The target is a bacterial DUF5615 domain-containing protein, possibly a single domain of a longer chain. Its binding site spans helices, a strand and neighbouring loops, mixing greasy side chains with charged ones.

Target sequence: MKLLADENIDKPIVARLRVDGHIVFYVAEIGPGLPDNKVIELSNKEEALLLTADKDFGELVFRQSLIMQGVILIRLAGLPSGYKAELVSKVIKEHI

The binder is a nanobody of 122 residues, with loops CDR1, CDR2 and CDR3 on a framework.

Starting sequence: QVQLQESGGGLVQAGGSLRLSCAASGRTSGILAVGWFRQAPGKEREFVAAVMWSSGSTYNADSVKGRFTISRDNAKNTVSLQMNSLKPEDTAVYYCAALQLSEGRELDIFYWGQGTQVTVSS

In silico complex, binder last:
């Protein structure tokens, strides 16, 4: 599927999702510092699901249905990067 | 809601073994993973080990790899941590934690147990 990873998403998560066969647009590669409204615009243009670690942004997008494909808020601070990547991979495959 | 109850903590000599258990109750159908964290005095809480609820795949922190084994009993909604070759630096309060994807699409640790003390004497 198509995914948009916000700048605050760990690189190992993006790498794993690409290995899984997803098309991942990563804001850190496209344009660091892209404003939230441009992230929303890009996600809708590409018909991509948003991945973000920013609680306020993620909750706003979800509550107001700002992105047609939806959003996942990733709040896994304190877990090893490899395990975060495995968890996110499973969630996308099994719960989306 | 999910409730987590740890058991099996105690005092053990260095080189010894201990088995922790975590019983999950309540609305457990949404759990993605269950794991153990620990916190030693004056230190930040750190990850120890976790098991994926559906697949049973496990992940261990490097500091405990080869010494600790996490496992899940599917029939009893319990997760166990077998701790072998214990060292004084393993002394900590051990917390069980449950990971979920909420209805609001938030992936986080939503539930913590109260903790169980493990003390390893030299």
């Amino acid at each position: 599927m198509k995914l948009l990873a916000d700048e605050n998403i760990d690189k190992p998560i993006v790498a794993r999702l690409r290995v899984d066969g997803h098309i991942v647009f990563y804001v850190a590669e496209i344009g660091p510092g892209l404003p939230d409204n441009k992230v929303i615009e890009l996600s809708n243009k590409e018909e991509a699901l948003l991945l973000t670690a920013d609680k306020d942004f993620g909750e706003l997008v979800f509550r107001q249905s700002l992105i047609m494909q939806g959003v996942i808020l990733i709040r896994l601070a304190g877990l090893p990067s490899g395990y975060k990547a495995e968890l996110v991979s499973k969630v996308i495959k099994e719960h989306i | 809601q999910v409730q987590l109850q740890e058991s099996g903590g105690g005092l053990v000599q260095a080189g010894g073994s201990l088995r922790l258990s975590c019983a999950a109750s309540g609305r457990t159908s949404g759990i993605l993973a269950v794991g153990w964290f620990r916190q030693a005095p004056g230190k930040e809480r750190e990850f120890v080990a976790a098991v994926m609820w559906s697949s049973g795949s496990t992940y261990n922190a490097d500091s405990v790899k080869g010494r600790f084994t996490i496992s899940r009993d599917n029939a009893k909604n319990t997760v166990s941590l077998q701790m072998n070759s214990l060292k004084p630096e393993d002394t900590a309060v051990y917390y069980c934690a449950a990971l979920q994807l909420s209805e609001g699409r938030e992936l986080d640790i939503f539930y913590w147990g109260q903790g169980t003390q493990v003390t390893v004497s030299s």

Numbering is sequential along each chain, not by an antibody scheme. All structures and changes in binding here are computed, not measured in the lab.

At the outset, the binder's CDR2 and framework Phe47 gather around the target's Tyr83, while CDR3 hydrogen-bonds, backbone to backbone, with the target's Leu73 and Arg75. Each round mutates the best design so far.

## Round 1: Positions 32, 33 and 50

Bearing proline in place of Leu32, serine in place of Ala33 (both CDR1) and arginine in place of Ala50 (CDR2), the binder is predicted to bind far less strongly. No reliable pose emerges. Ala50 lies against the target's Tyr83, where arginine may not fit, though proline could also distort CDR1.

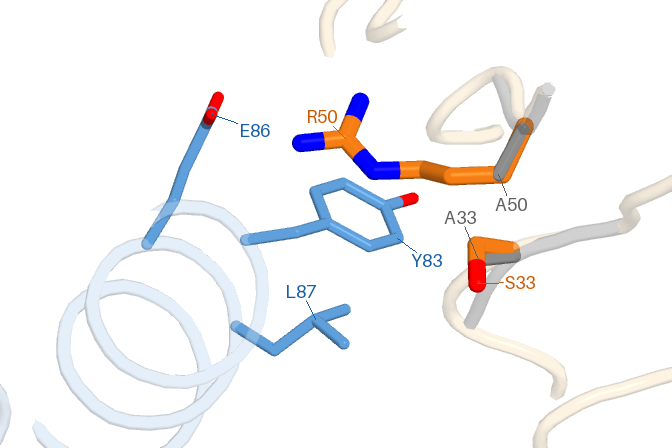
Arg50 and Ser33, overlaid on the earlier pose near target Tyr83, Glu86 and Leu87, with old side chains gray, new ones orange and target residues blue. Here and below, any dashes link polar atoms that lie close in one sampled model; the text counts only contacts that most of the models share.

## Round 2: Positions 32 and 107

With proline in place of Leu32 and glycine in place of CDR3's Leu107, the binder is predicted to badly underperform the starting design. Its placement becomes uncertain. Leu32 touches the target's His95, and Leu107 rests on the target's Leu76 and Val91. Glycine has no side chain to offer, but either mutation could be responsible.

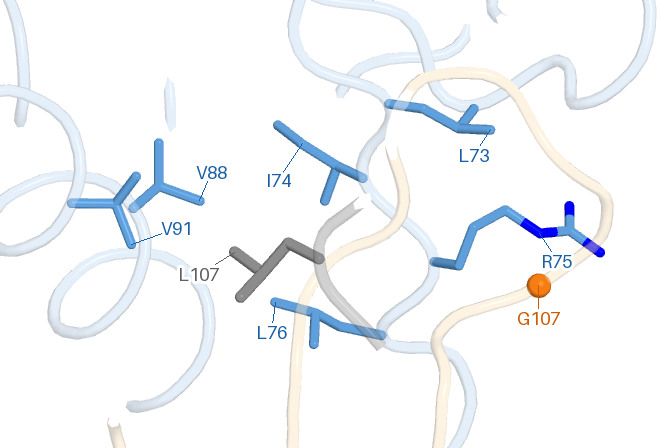
Gly107, overlaid on the earlier pose near target Leu76 and Val91.

## Round 3: Position 105

For lysine in place of CDR3's Arg105, the modelled interface binds far worse. Lysine keeps the contact with target Phe62 and the backbone bond to target Leu73, but loses a hydrogen bond to the target's His95 backbone. Positive charge alone seems insufficient; arginine's longer reach and flat, hydrogen-bonding tip may matter.

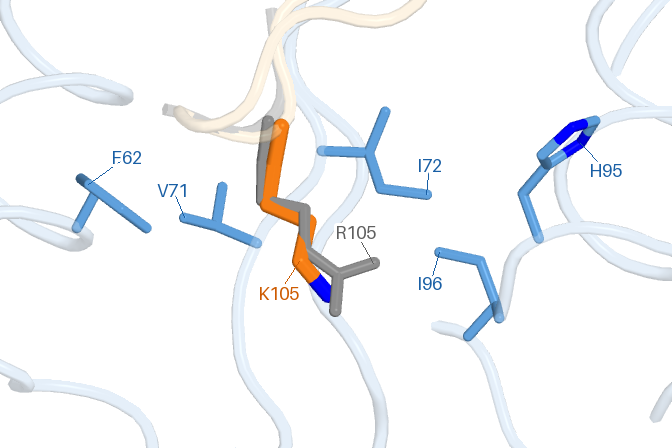
Lys105 with target Phe62 and His95.

## Round 4: Positions 57, 104 and 108

Carrying arginine in place of Ser57 (CDR2), valine in place of Gly104 and leucine in place of Asp108 (both CDR3), the binder is expected to bind much more weakly. Originally, Ser57 hydrogen-bonds to target Glu86, Gly104 grazes target Phe62 and Asp108 lies against target Arg75. Leucine cannot complement that arginine's charge, but without a trustworthy pose the cause stays open.

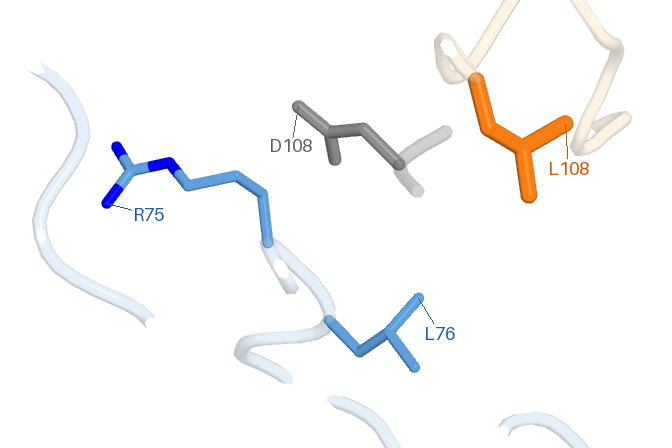
Leu108, overlaid on the earlier pose near target Arg75 and Leu76.

## Round 5: Position 107

With phenylalanine in place of Leu107, the binder falls far behind the starting design in prediction. This one change leaves no dependable pose. Both residues are hydrophobic, so shape probably matters: a rigid ring may not fit beside the target's Leu76 and Val91 without disturbing the adjacent backbone pairing.

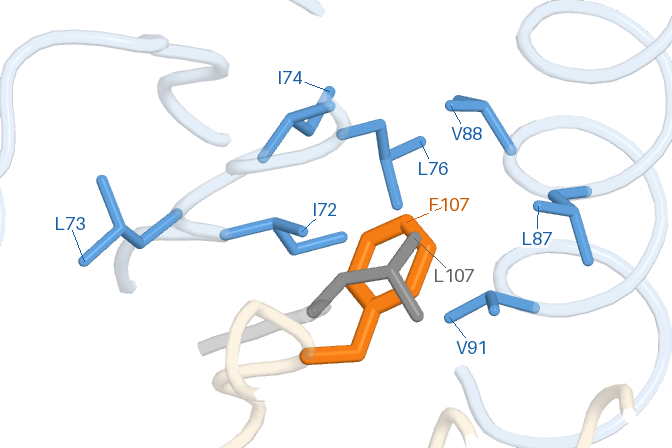
Phe107 with target Leu73, Leu76 and Val91.

## Round 6: Positions 105 and 108

For glycine in place of Arg105 and glutamate in place of Asp108, predicted binding is much worse. Glu108 gains a salt bridge with target Arg75, but Gly105 gives up the target's Phe62 and His95, retaining only its backbone bond. Given round 3, losing arginine is the likelier cause.

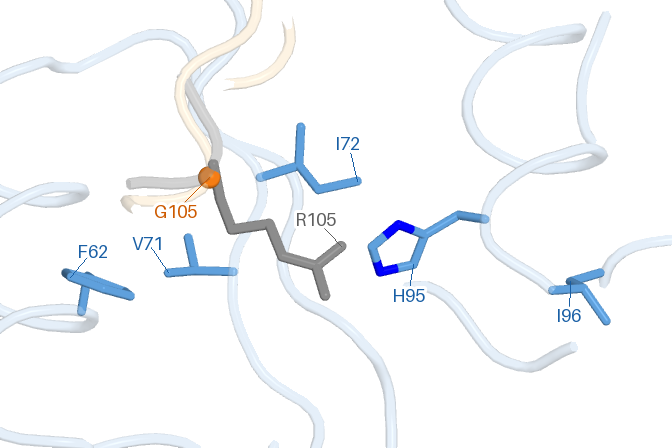
Gly105 with target Phe62 and His95.

## Round 7: Position 104

Bearing leucine in place of Gly104, the binder is predicted to bind more strongly. Leucine covers the target's Phe62, plausibly burying greasy surface, and the binder's Leu101 reaches target Val91. Arg105 shifts to target Ile72, leaving Phe62 and His95, so losing the His95 bond cannot by itself explain round 3. Leu104 is carried forward.

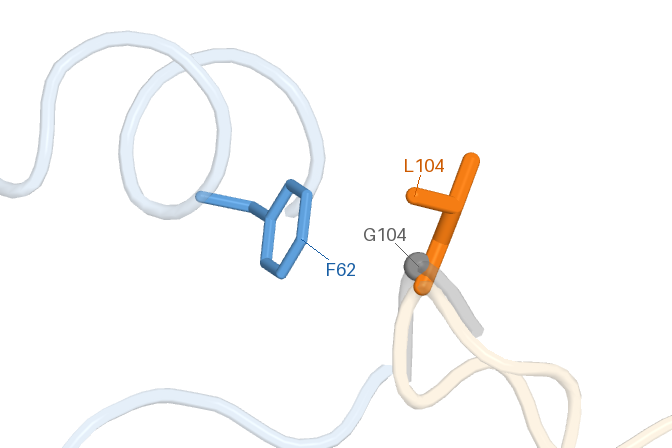
Leu104 with target Phe62.

## Round 8: Positions 105 and 107

With tyrosine in place of Arg105 and tryptophan in place of Leu107, the binder is expected to trail the best design so far by a wide margin. No convincing pose forms. Both positions pair with the target's strand at Leu73, and bulky rings may prevent that close approach.

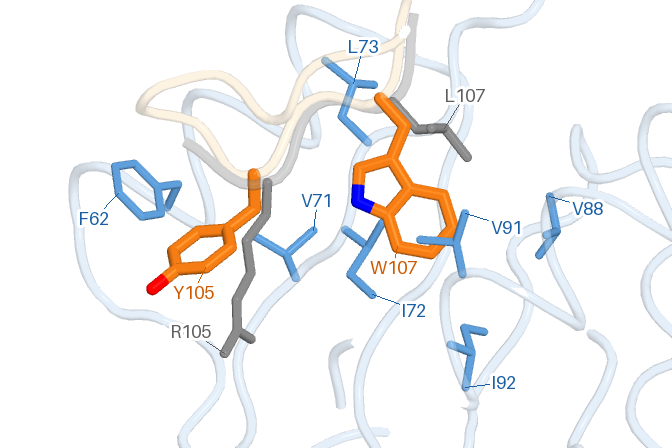
Tyr105 and Trp107 with target Phe62, Leu73 and Val91.

## Round 9: Positions 59 and 106

For tryptophan in place of Tyr59 (CDR2) and isoleucine in place of Glu106 (CDR3), the computed interface binds worse. Trp59 gains a hydrogen bond to target Glu86 but leaves target Pro80. Ile106 still touches target Leu73, escaping repulsion from target Glu59 while surrendering the target's Arg75 and a salt bridge to its Lys55. The two trades cannot be separated here.

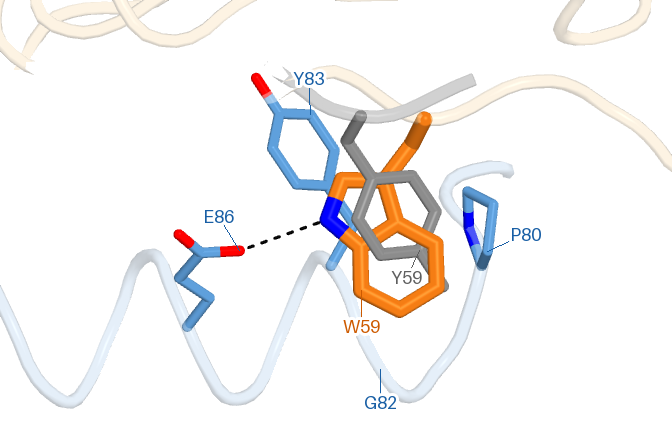
Trp59 with target Pro80, Tyr83 and Glu86.

## Round 10: Positions 99, 104 and 108

Carrying threonine in place of Leu99, glycine in place of Leu104 and glutamate in place of Asp108, all in CDR3, the binder is predicted to bind more tightly. Thr99 keeps the contact with target Leu87, and Arg105 returns to target Phe62 as position 104 withdraws. Glu108 forms a salt bridge with target Arg75, perhaps through its extra length. No single mutation can be credited; all three are kept, restoring the original Gly104.

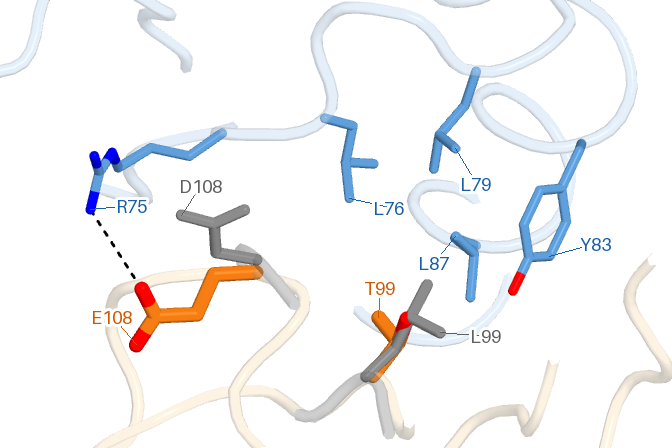
Thr99 and Glu108 with target Leu87 and Arg75.

## Round 11: Position 57

With asparagine in place of Ser57, the binder is predicted to perform about like the best design so far. The serine has no steady contact by now, whereas asparagine touches and hydrogen-bonds to target Glu86; the binder's Ser55 and Tyr59 bond to it too. Such bonds may merely replace ones to water. The mutation is not kept.

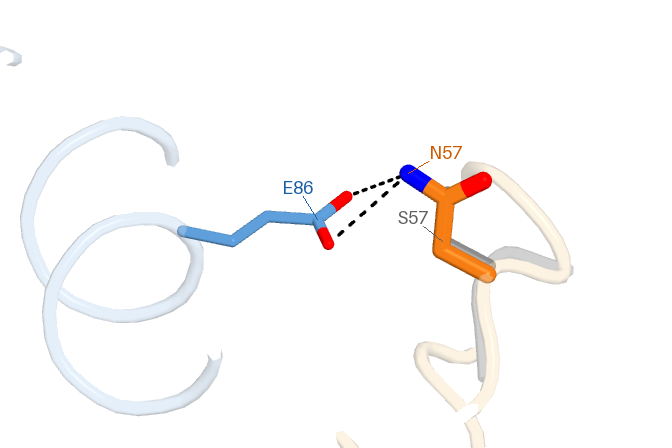
Asn57 with target Glu86.

## Round 12: Positions 57 and 106

For asparagine in place of Ser57 together with isoleucine in place of Glu106, the modelled interface binds better. The bonds to target Glu86 reappear. Ile106 stays on target Leu73, giving up a salt bridge with target Arg75 but removing a negative charge near target Glu59. Since Asn57 alone changes little, isoleucine appears to make the difference in this setting, though round 9 shows it is no guarantee. Both are carried forward, and Arg105 now forms a salt bridge with target Glu59.

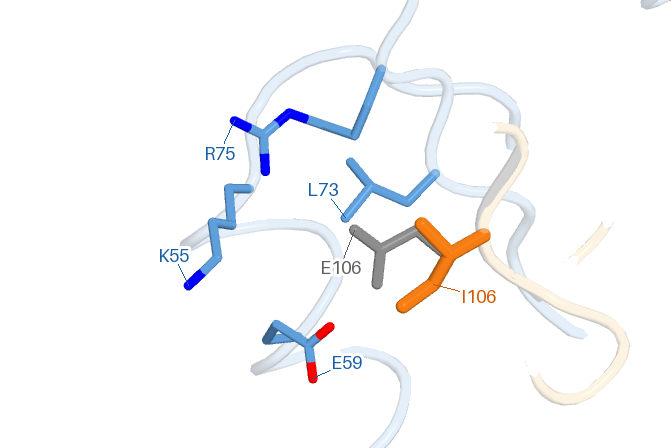
Ile106 with target Glu59, Leu73 and Arg75.

## Round 13: Positions 33, 55 and 105

Bearing methionine in place of Ala33, histidine in place of CDR2's Ser55 and isoleucine in place of Arg105, the binder is predicted to bind far less strongly. Met33 adds contact with target Leu79, but His55 drops the hydrogen bond to target Glu86. Ile105 still touches target Phe62 yet cannot pair with target Glu59. The polar losses may outweigh the added packing.

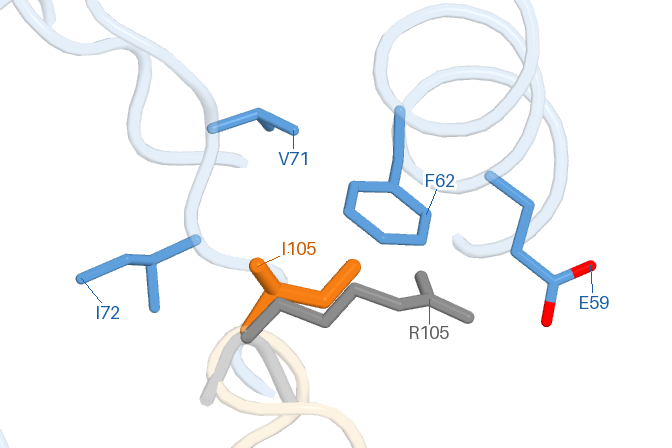
Ile105 with target Glu59 and Phe62.

## Round 14: Positions 52, 99 and 105

With asparagine in place of CDR2's Met52, methionine in place of Thr99 and isoleucine in place of Arg105, the binder is computed to greatly underperform the best design so far. Met99 stays on target Leu87, but the bridge to target Glu59 goes again. Asn52 trades packing on the target's Tyr83, Glu86 and Leu87 for hydrogen bonds to Tyr83 and Glu86, while the binder's Ser55 and Asn57 lose theirs. Either disruption could contribute.

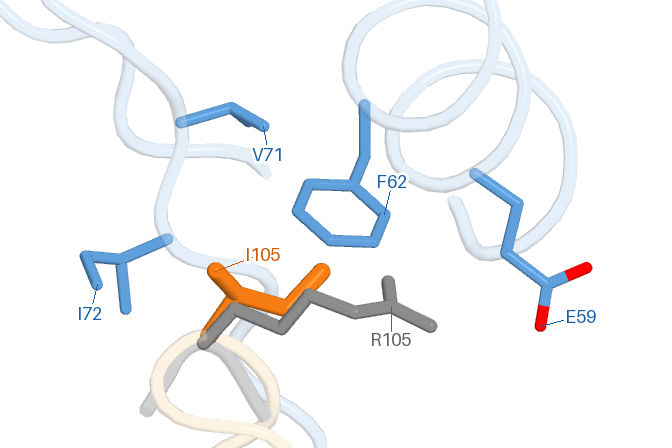
Ile105 beside target Glu59, Phe62 and Ile72.

## Round 15: Positions 52 and 107

For asparagine in place of Met52 and valine in place of Leu107, predicted binding is far worse. The pose becomes unreliable. Leu107 by now nestles among the target's Leu76, Leu87, Val88 and Val91, which shorter valine may fail to reach; Asn52 also removes a hydrophobic side chain.

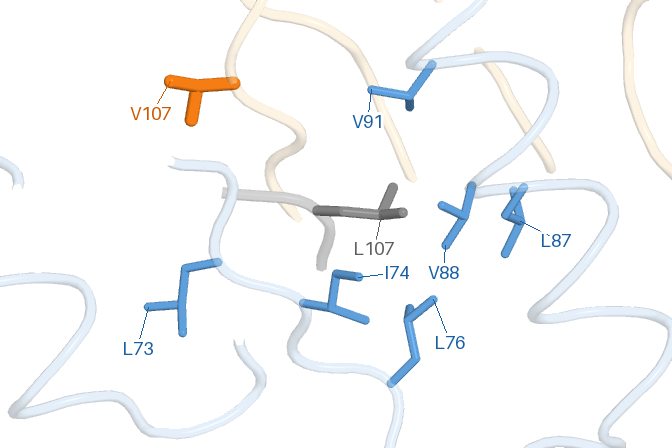
Val107, overlaid on the earlier pose near target Leu76, Leu87, Val88 and Val91.

## Round 16: Positions 32, 55 and 99

Carrying methionine in place of Leu32, glutamate in place of Ser55 and tyrosine in place of Thr99, the binder is expected to bind much less strongly. Met32 settles on target Lys90 and Val91, Glu55 swaps target Glu86 for a salt bridge with Lys90, and Tyr99 spreads onto target Leu76, Leu79 and Tyr83. Yet the binder's Arg105 loses target Glu59 and Phe62, suggesting that the added bulk displaces CDR3.

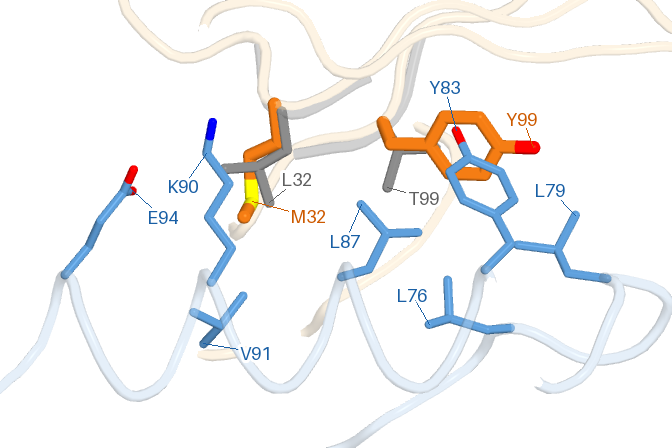
Tyr99 and Met32 with target Tyr83, Leu87, Lys90 and Val91.

## Round 17: Positions 101 and 105

With tryptophan in place of CDR3's Leu101 and asparagine in place of Arg105, the binder lags far behind the best design so far in prediction. Trp101 extends from target Val91 to Ile72, His95 and Ile96. Neutral Asn105 loses the bridge to target Glu59, and the broader packing apparently does not compensate.

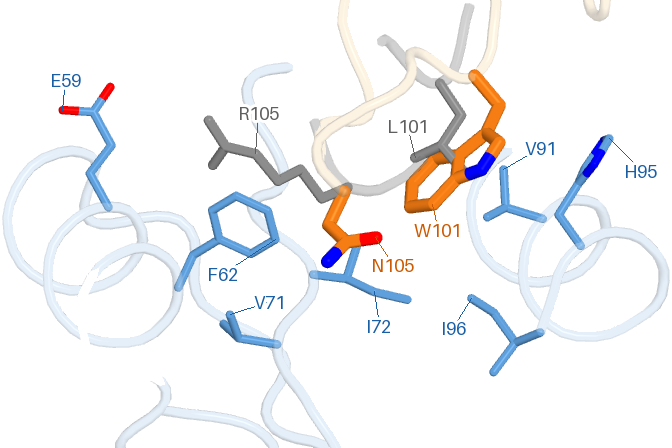
Asn105 and Trp101 with target Glu59, Phe62, Val91 and His95.

## Round 18: Positions 32 and 105

For valine in place of Leu32 and serine in place of Arg105, the computed interface binds much worse. Val32 sits more firmly on target Leu87 and Val91. Ser105 keeps target Phe62 and the backbone bond but loses target Glu59, and CDR2 makes less contact with target Glu86. The missing arginine is again the main suspect.

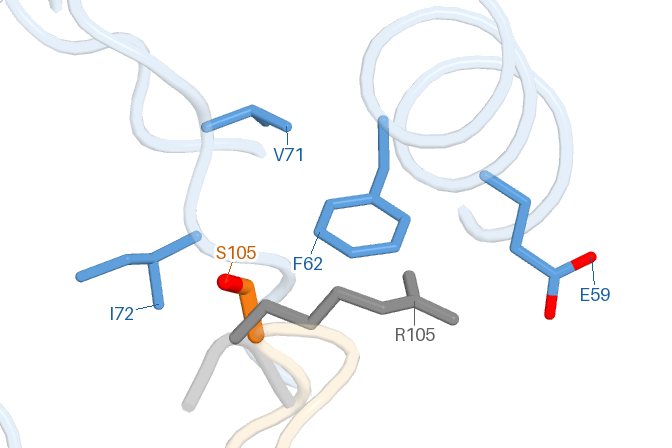
Ser105 with target Glu59 and Phe62.

## Round 19: Positions 32, 101 and 107

Bearing phenylalanine in place of Leu32, isoleucine in place of Leu101 and threonine in place of Leu107, the binder is predicted to bind far more weakly. No credible pose remains. All three leucines lie near target Val91. Short, polar threonine seems poorly suited to that greasy patch, though its effect is not isolated.

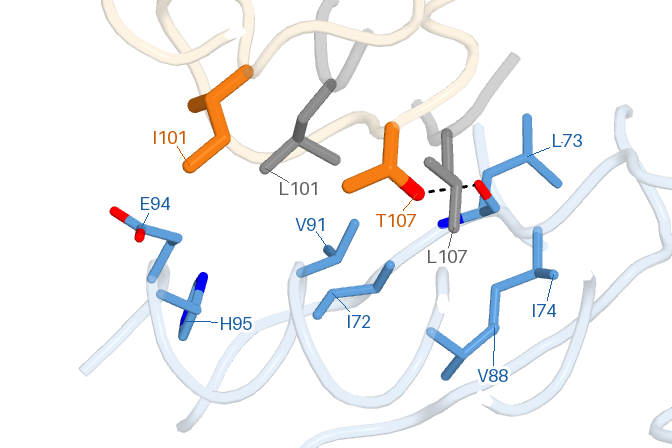
Thr107 and Ile101 with target Leu73, Val88 and Val91.

## What this target wants

The best design overall comes from round 12, with Asn57, Thr99, Ile106 and Glu108. It is predicted to bind far better than the start, with a confidently modelled interface.

Final sequence: QVQLQESGGGLVQAGGSLRLSCAASGRTSGILAVGWFRQAPGKEREFVAAVMWSSGNTYNADSVKGRFTISRDNAKNTVSLQMNSLKPEDTAVYYCAATQLSEGRILEIFYWGQGTQVTVSS

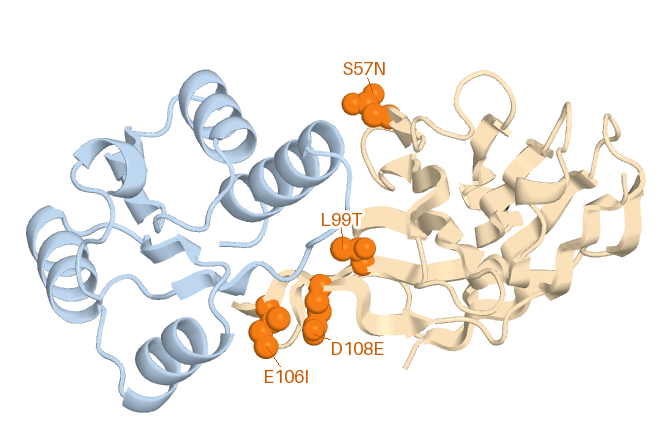
The final complex, with the target pale blue, the binder pale orange and side chains that differ from the start as orange spheres.

The predictions favor a CDR3 that pairs with the target's backbone at Leu73 and Arg75, anchored by two side chains. Leucine at binder position 107 fits among the target's Leu76, Leu87, Val88 and Val91, and arginine at 105 reaches the target's Phe62 and Glu59. Every variant replacing either is predicted to bind far worse, although only Phe107 and Lys105 are tested alone. Between them, hydrophobic Ile106 appears preferable to an acid near target Glu59. Thr99 and Glu108 are supported only as part of a combined change.

Around the target's Leu79 and Tyr83, the favored design keeps the binder's small Ala33 and Ala50 alongside Phe37, Phe47, Met52 and Tyr59. The binder's polar Ser55, Asn57 and Tyr59 meet target Glu86, and its Ser54 meets target Lys90. The predictions argue against adding bulk or hydrogen bonds for their own sake, especially where doing so disturbs Arg105 or Leu107.